Engineer: A phenylalanine, the only aromatic residue at the site, sits among aliphatic and charged side chains on our target, from a Rhodococcus pyridine nucleotide-disulfide oxidoreductase.

The target sequence: MNDTADRLQALYDSTPDARLVLVEGELVLDVPEKSGDESQDDVAVVVVTRAALTERLQDAGGFSRAALEDFAPVVDDIAAKLGA

The starting 94-residue minibinder: SIMEIFDRLIEIFDELPEEISDPSLEFAREQAKEDIERKKERAEAMSPEEAVRELKRVIRRYKRLLRALARYNPGNTKFAEYLQRIKALEAEVN

Predicted complex (target, then binder):
């Protein structure tokens, strides 16, 4: 399988405020304790939030690895479009 | 006020053309609107200085998204208008 689905798994398993962001072209799990200054906010582009992931999985009938794998290309596409 | 600027930013993403046919970009638009709404709620409990810092960060983040949307819709003047509006909001905060 690909790294993106693994990162979506980690996002799903994380806290409600977590998100996947782009750091130097790589998807990185960002788990803020408090908003604020965790981030390289000026350069970190949010690709997908945990809230959005959860909603997509609910729409697909619940969590499954297959659903993560189906979503991974969309996440990759967003990352490519926002990172370019 | 800071909260009014948050509202105007949310309005931009709420008003974006329903003609975004790219599923990835539509996902990103809706996610952005929801994230900005959540950030506004948090900012209500911040000091004015913290809220301004948060707002500047949010504007920069979602200005980049709006540029990407405009790039994928090059003949649509609505995206250029929205980009100009977000730049005006950025100037108001800076």
């Amino acid at each position: 399988m690909n790294d993106t689905a693994d990162r979506l798994q980690a996002l799903y398993d994380s806290t409600p405020d977590a998100r996947l962001v782009l750091v130097e072209g790589e998807l990185v799990l960002d788990v803020p304790e408090k908003s604020g200054d965790e981030s390289q906010d000026d350069v970190a582009v949010v690709v997908v939030t945990r809230a959005a992931l959860t909603e997509r999985l609910q729409d697909a009938g619940g969590f499954s690895r297959a659903a993560l794998e189906d979503f991974a290309p969309v996440v990759d596409d967003i990352a490519a479009k926002l990172g370019a | 006020s800071i909260m009014e600027i948050f509202d105007r930013l949310i309005e931009i993403f709420d008003e974006l053309p329903e003609e975004i046919s790219d599923p990835s970009l539509e996902f990103a638009r809706e996610q952005a609107k929801e994230d900005i709404e959540r950030k506004k709620e948090r900012a209500e409990a911040m000091s004015p200085e913290e809220a301004v810092r948060e707002l500047k960060r949010v504007i920069r983040r979602y200005k980049r998204l709006l540029r990407a949307l405009a790039r994928y819709n090059p003949g649509n003047t609505k995206f250029a208008e929205y980009l100009q509006r977000i730049k005006a909001l950025e100037a108001e905060v800076n």

How do they meet?

Analyst: The binder's second helix lies against target strand residues V47 to T49 and helical residues including that phenylalanine, F71. Its third helix runs from the target's acidic D41 and D42 loop to K81 and L82. Every structure and binding effect here is a judgment from computed models, not a measurement.

Engineer: With the starting design as the incumbent, what does I20V+R57K do to the binder?

Analyst: Predicted binding is essentially unchanged, and the incumbent stays. Loop position 20 has no consistent contact either way. In the third helix, R57 pairs with target D41 near the like-charged R19, while K57 pairs with target D42, apparently an even trade.

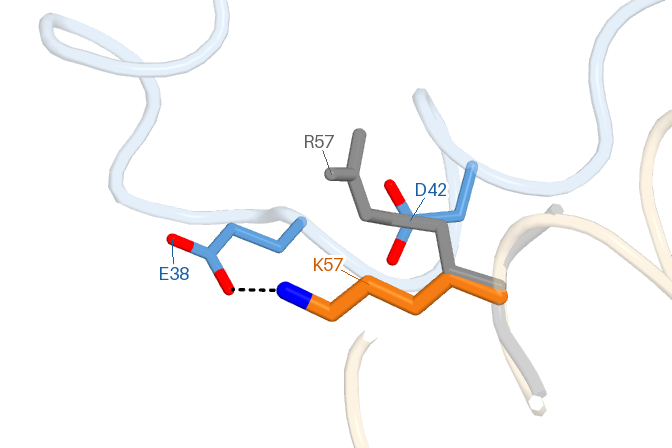
R57K near target E38 and D42, with the old binder laid onto the new pose, the old side chain gray, the new one orange and target residues blue. Here and below, any dashes link polar atoms that lie close in one sampled model; only those that persist from model to model count as bonds in the text.

Engineer: And L25Q+E34M, both in the second helix?

Analyst: The calculation disfavors it, and finds no reliable binding mode. Binder L25 rests against target K81, while binder E34 sits near the like-charged target E55. Losing leucine's nonpolar surface may outweigh any relief from repulsion, but the mutations aren't separated.

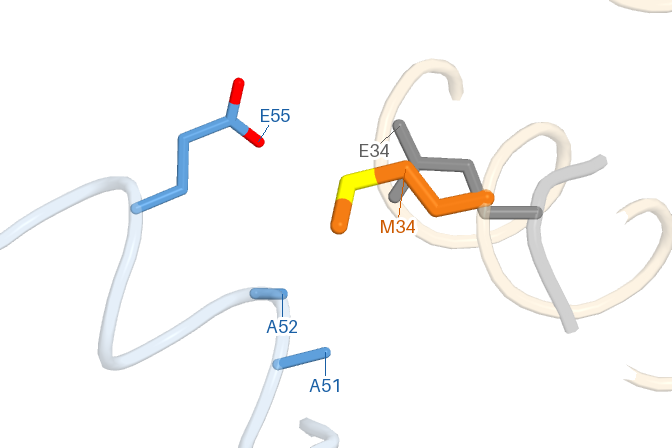
E34M with target A51, A52 and E55.

Engineer: What about Q31E+Y72H?

Analyst: Predicted binding is reduced. Binder Q31, in the second helix, hydrogen-bonds to the backbone of target V47 and T49. Glutamate keeps a bond to T49 but loses V47, plausibly because it lacks the amide's donor. In the third helix, H72 retains tyrosine's contact with target K81 and adds a backbone hydrogen bond, so position 31 is the likelier cause.

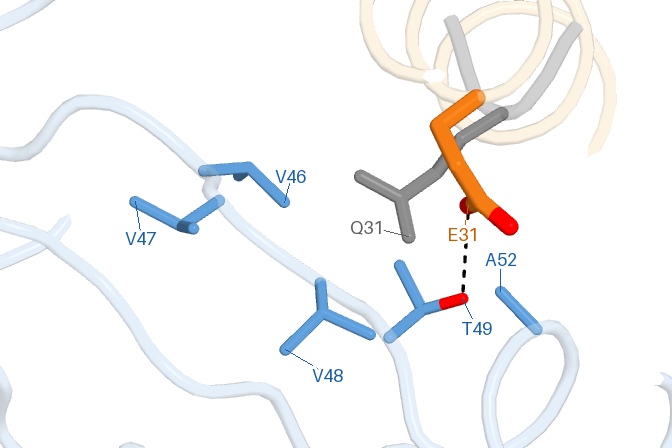
Q31E with target V46 to T49 and A52.

Engineer: How does E34Q+R64F fare?

Analyst: It is predicted to be tolerated, without displacing the incumbent. Binder Q34 turns a like-charge pairing with target E55 into a hydrogen bond. In the third helix, F64 still touches target V43 but gives up arginine's backbone bond there and its contact with V45. Binder R60 also loses its salt bridge to target D42, so gains and losses may cancel.

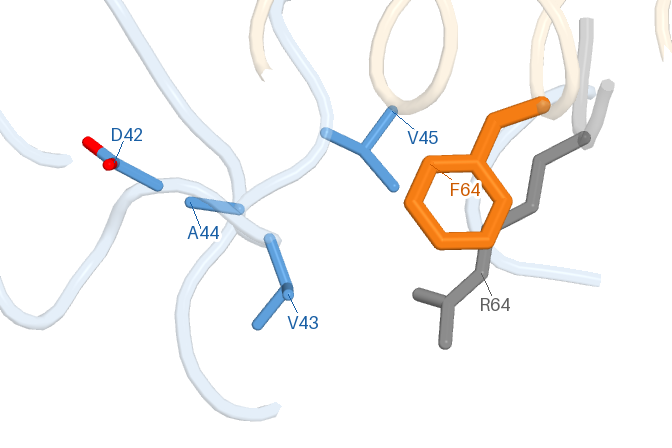
R64F with target D42 to V45.

Engineer: Take Q31F+Y72I.

Analyst: That is predicted to be severely damaging, and the binder can't be placed with confidence. Phenylalanine cannot make binder Q31's hydrogen bonds to the target strand, and isoleucine removes the ring lying against target K81. Either could matter.

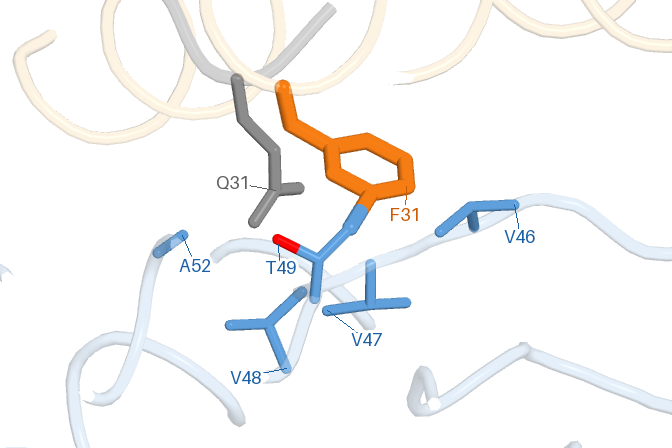
Q31F with target V46 to T49 and A52.

Engineer: What happens with D22T+R60K?

Analyst: Predicted binding falls sharply, leaving no dependable geometry. The binder's loop residue D22 forms a salt bridge with target K81, and its R60 forms one with target D42. Threonine drops the charge while lysine keeps it, which casts some suspicion on position 22.

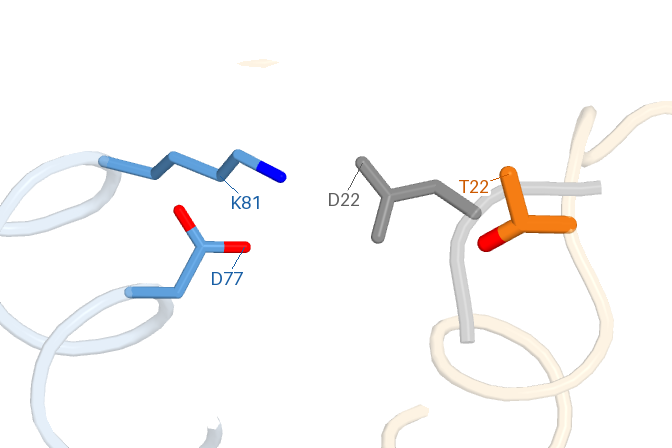
D22T with target D77 and K81, the variant laid onto the earlier design's pose.

Engineer: And F27H+A68F?

Analyst: The calculation strongly disfavors it, and the docking becomes uncertain. Binder F27, in the second helix, covers a hydrophobic patch of target V48, A52, F71 and I78, which may suit polar histidine poorly. Binder A68, in the third helix, meets target L82, where a large ring might not fit.

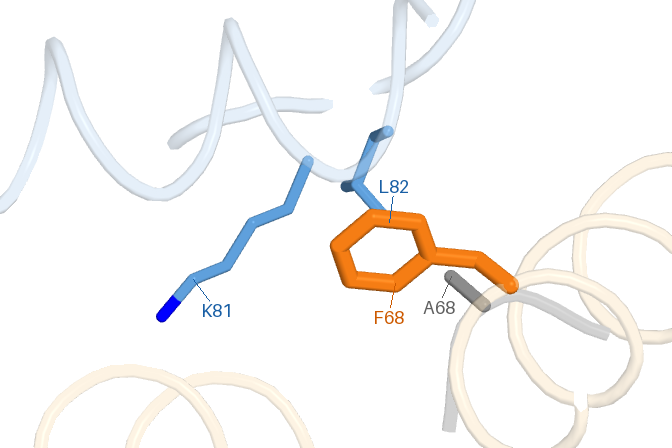
A68F with target K81 and L82, the variant laid onto the earlier design's pose.

Engineer: How about Q31Y+R60Y?

Analyst: Predicted binding is greatly reduced, with no trustworthy complex. Tyrosine is bulky for the spot where binder Q31 bonds to the target backbone, and at position 60 it cannot form the salt bridge with target D42.

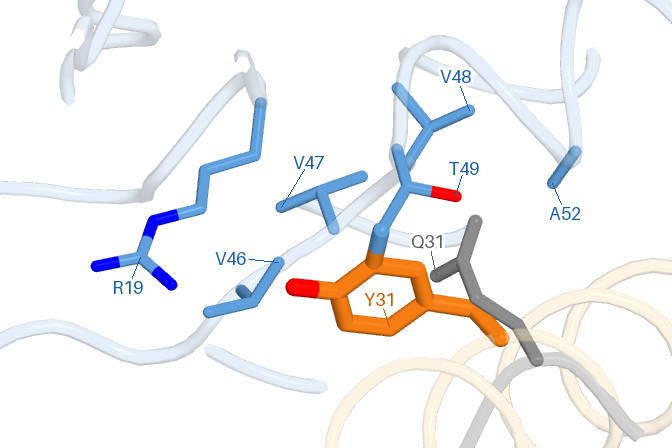
Q31Y with target R19, V46 to T49 and A52.

Engineer: What does Q31L+R57Q give?

Analyst: A large predicted loss, and no settled placement. Leucine is close to glutamine in size but cannot hydrogen-bond to the target strand, which hints that bulk alone isn't the issue at position 31. Binder Q57 also gives up the charge that pairs with target D41, so the blame is unresolved.

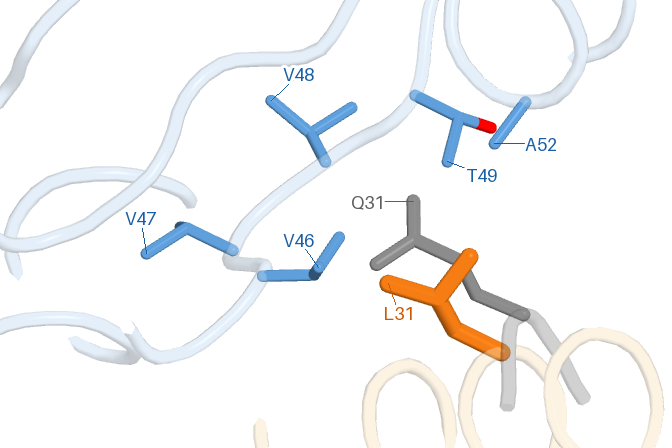
Q31L with target V46 to T49 and A52.

Engineer: Consider F27Y+L65E.

Analyst: This variant is heavily disfavored by the calculation, and its position is unreliable. Tyrosine brings a hydroxyl to the target's hydrophobic patch around F71. In the third helix, glutamate replaces a leucine touching target L82. Both put polar groups against nonpolar surface, probably at a cost.

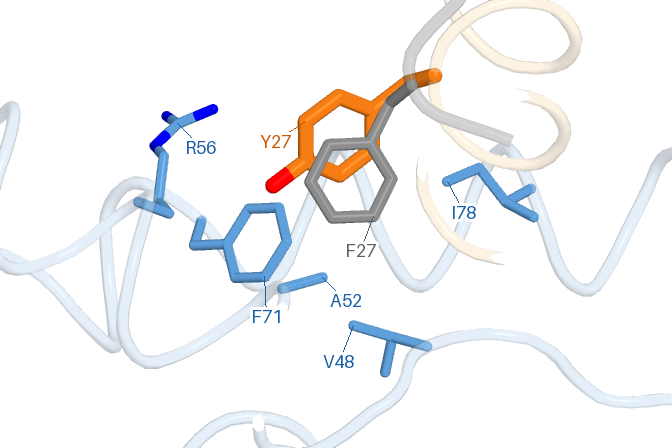
F27Y with target V48, A52, R56, F71 and I78.

Engineer: And Q31R+R42L?

Analyst: It is predicted to be damaging, with no convincing docked structure. Arginine can donate hydrogen bonds, but it is longer than binder Q31 and lacks its acceptor oxygen. Leucine, further along the second helix, removes binder R42's salt bridge to target D17.

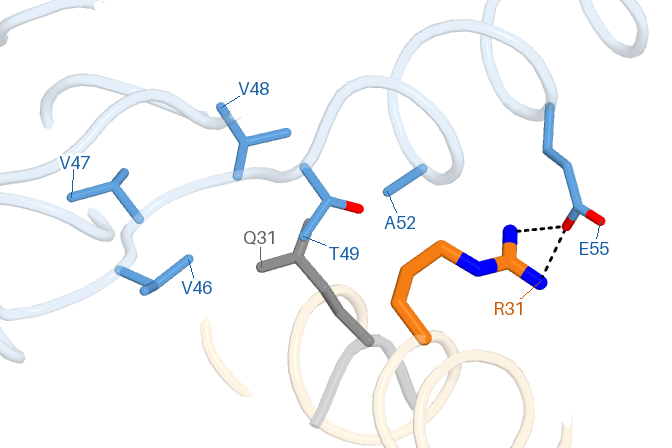
Q31R with target V46 to T49, A52 and E55.

Engineer: What comes of S24H+E54T?

Analyst: Predicted binding is improved, and this becomes the incumbent. In the second helix, H24 keeps serine's hydrogen bond to target D77 and contact with I78, and its ring also reaches V74. Binder L25 gains target L82, and binder R61 gains a salt bridge to target D30. In the third helix, E54 only grazes target G36 and T54 has no regular partner. Histidine's wider coverage is the likelier explanation, though it isn't isolated.

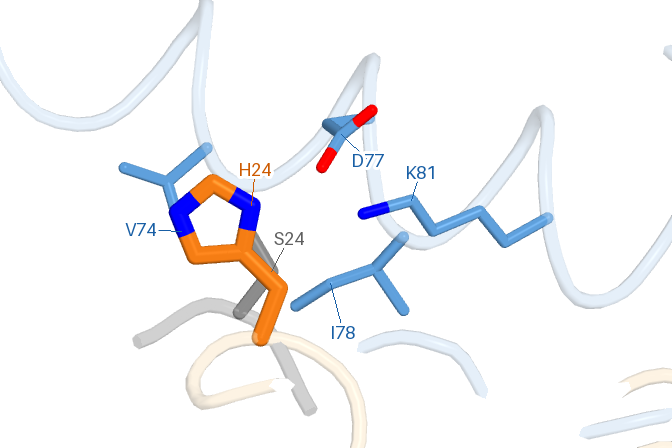
S24H with target V74, D77, I78 and K81.

Engineer: On that incumbent, what about F27Y+S47P?

Analyst: The calculation disfavors it strongly and yields no credible arrangement. Binder Y27 again brings a hydroxyl toward the target's hydrophobic patch. Binder S47 is a loop residue without a lasting contact, but proline could alter that loop's shape.

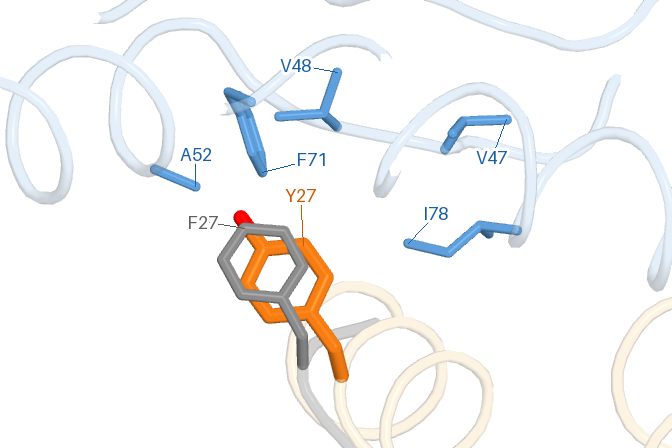
F27Y with target V47, V48, A52, F71 and I78.

Engineer: How does R38G+R71Y do?

Analyst: It is predicted to be very damaging, and the binding mode is unresolved. Binder R38 only skims target T49 and A51, but glycine may destabilize the second helix. In the incumbent, binder R71 hydrogen-bonds to the backbone of target L82, which tyrosine may not reproduce.

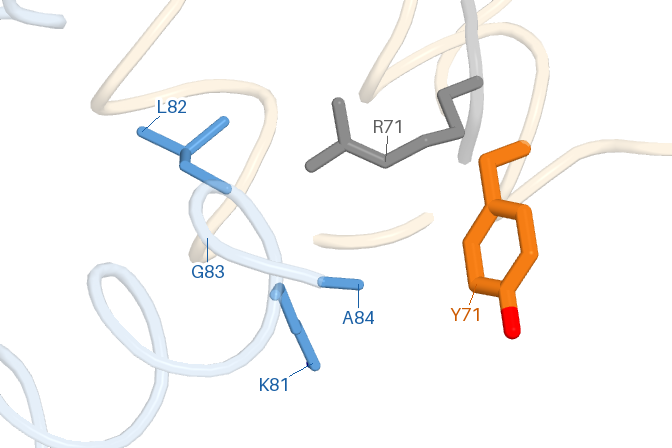
R71Y with target K81 to A84.

Engineer: And D22E+R61L?

Analyst: Predicted binding is about the same, so the incumbent holds. Binder E22 keeps the salt bridge to target K81, consistent with an acid being useful there. In the third helix, R61 pairs with target D30 and touches R19 and V46, whereas L61 meets A44 and V45. The binder shifts, its D35 pairing with target R19 as its Q31 loses the bond to target V47. These exchanges seem to balance.

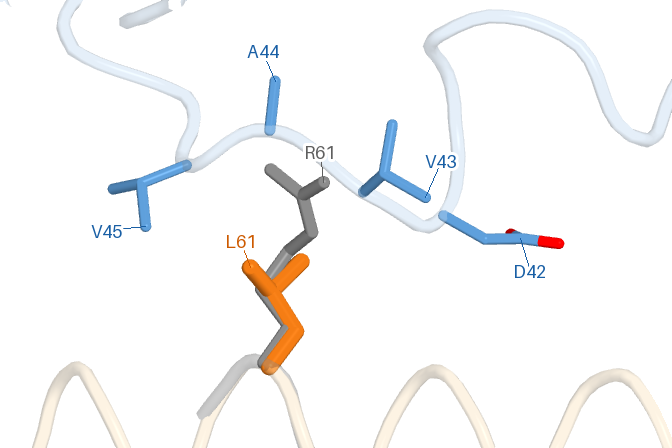
R61L with target D42 to V45, the old binder laid onto the new pose.

Engineer: What of H24T+R57K?

Analyst: The calculation disfavors it. Binder T24 hydrogen-bonds to target D77 and K81 but loses histidine's contacts with V74 and I78. Binder K57 still touches target E38 but lacks the bonds R57 now makes to that loop's backbone. R57K is tolerated in the earlier variant, so the lost ring is the stronger suspect.

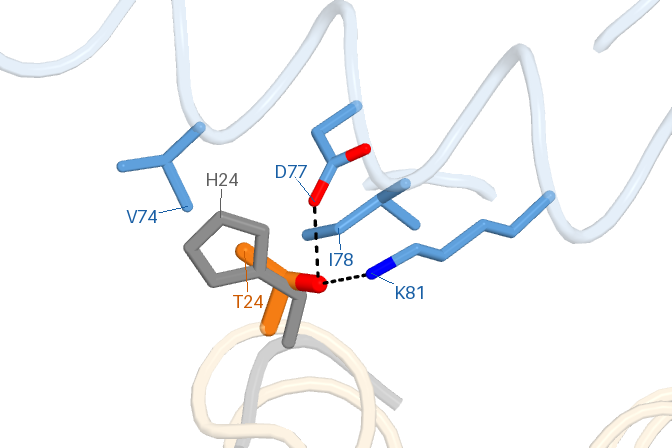
H24T with target V74, D77, I78 and K81.

Engineer: How does R57S+R64P compare?

Analyst: It is predicted to be advantageous and takes over as the incumbent. Binder S57 merely brushes target E38, giving up arginine's backbone bonds. Binder P64 keeps contact with target V45 but loses the bond to V43. Meanwhile, binder R61 bonds to the backbone of target A44 and binder Y62 reaches target V46, though some contact with target L82 goes. Shorter side chains may let the third helix settle against the strand, but neither mutation can be credited alone.

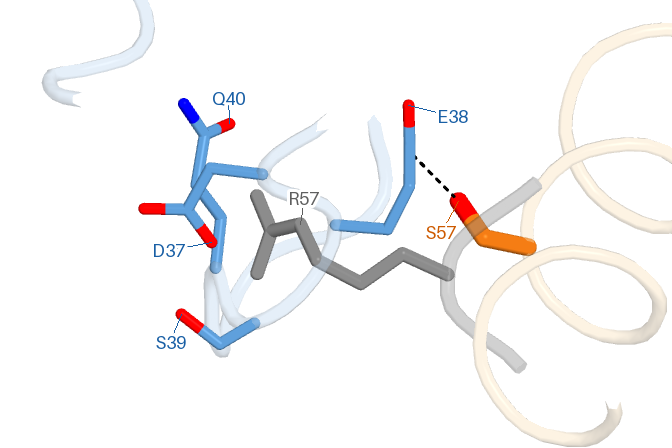
R57S with target D37 to Q40.

Engineer: And P17A+Q84E?

Analyst: The calculation favors it, making it the incumbent. Neither position, in the binder's first and fourth helices, touches the target consistently before or after, so direct contacts don't explain the gain. The binder shifts, bringing its L25 to target L82, R61 to target R19 and P64 to target D42, while its F27 leaves target I78.

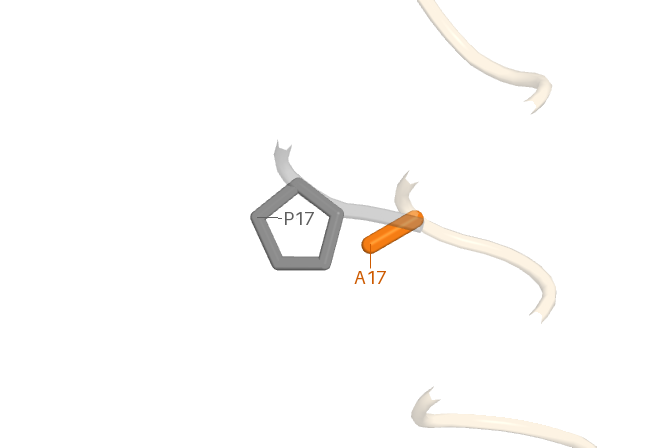
P17A, with no target residue close enough to be drawn.

Engineer: What does F27Y+R42A do?

Analyst: Predicted binding is reduced, and the incumbent remains. Binder Y27 touches target F71 as phenylalanine does, but binder Q31 loses a hydrogen bond to target T49. Position 42 has no stable contact here with either residue. That points tentatively to the hydroxyl, and every variant containing F27Y is disfavored.

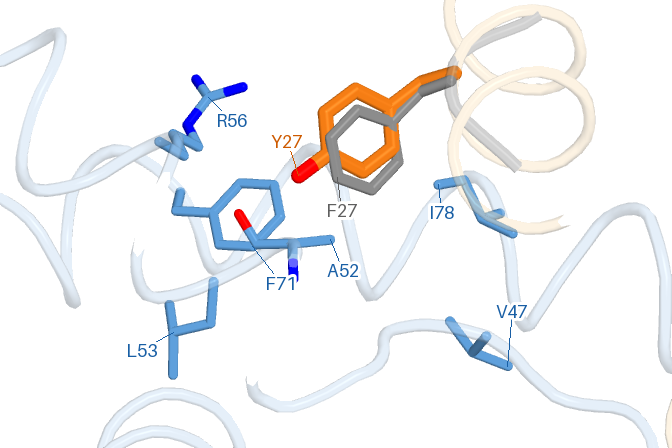
F27Y with target V47, A52, L53, R56, F71 and I78.

Engineer: Which design is best overall?

Analyst: The one carrying P17A+S24H+E54T+R57S+R64P+Q84E. Its predicted binding is far better than the starting design's, and its interface is modelled with confidence.

Its sequence: SIMEIFDRLIEIFDELAEEISDPHLEFAREQAKEDIERKKERAEAMSPEEAVRTLKSVIRRYKPLLRALARYNPGNTKFAEYLERIKALEAEVN

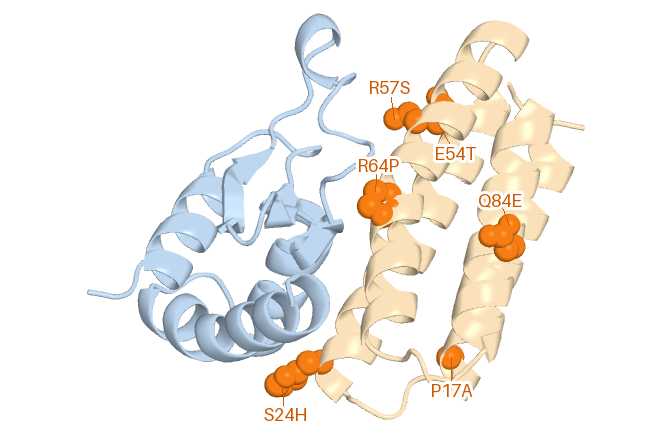
The whole final complex, with the target pale blue, the binder pale orange and side chains that differ from the start as orange spheres.

Engineer: So what does this target want from a binder?

Analyst: The predictions favor glutamine at binder position 31, hydrogen-bonding to the backbone of target V47 and T49, and phenylalanine at 27 against target F71. They favor histidine at 24, bonding to target D77 while covering V74 and I78, and an acid at 22 for target K81. Binder L25, A68, L69 and Y72 supply nonpolar surface around target K81 and L82. Along target V43 to V46, the favored design uses R61, Y62, P64 and L65, with a small serine at 57, although variants with L61 or F64 are tolerated.

Because the mutations come in pairs, what to avoid is inferred. The predictions argue against acidic, basic, aromatic or aliphatic replacements at 31, polar rings at 27, and threonine at 22 or 24. More tentatively, they discourage polar side chains at 25 and 65, a large ring at 68, and glycine within the second helix.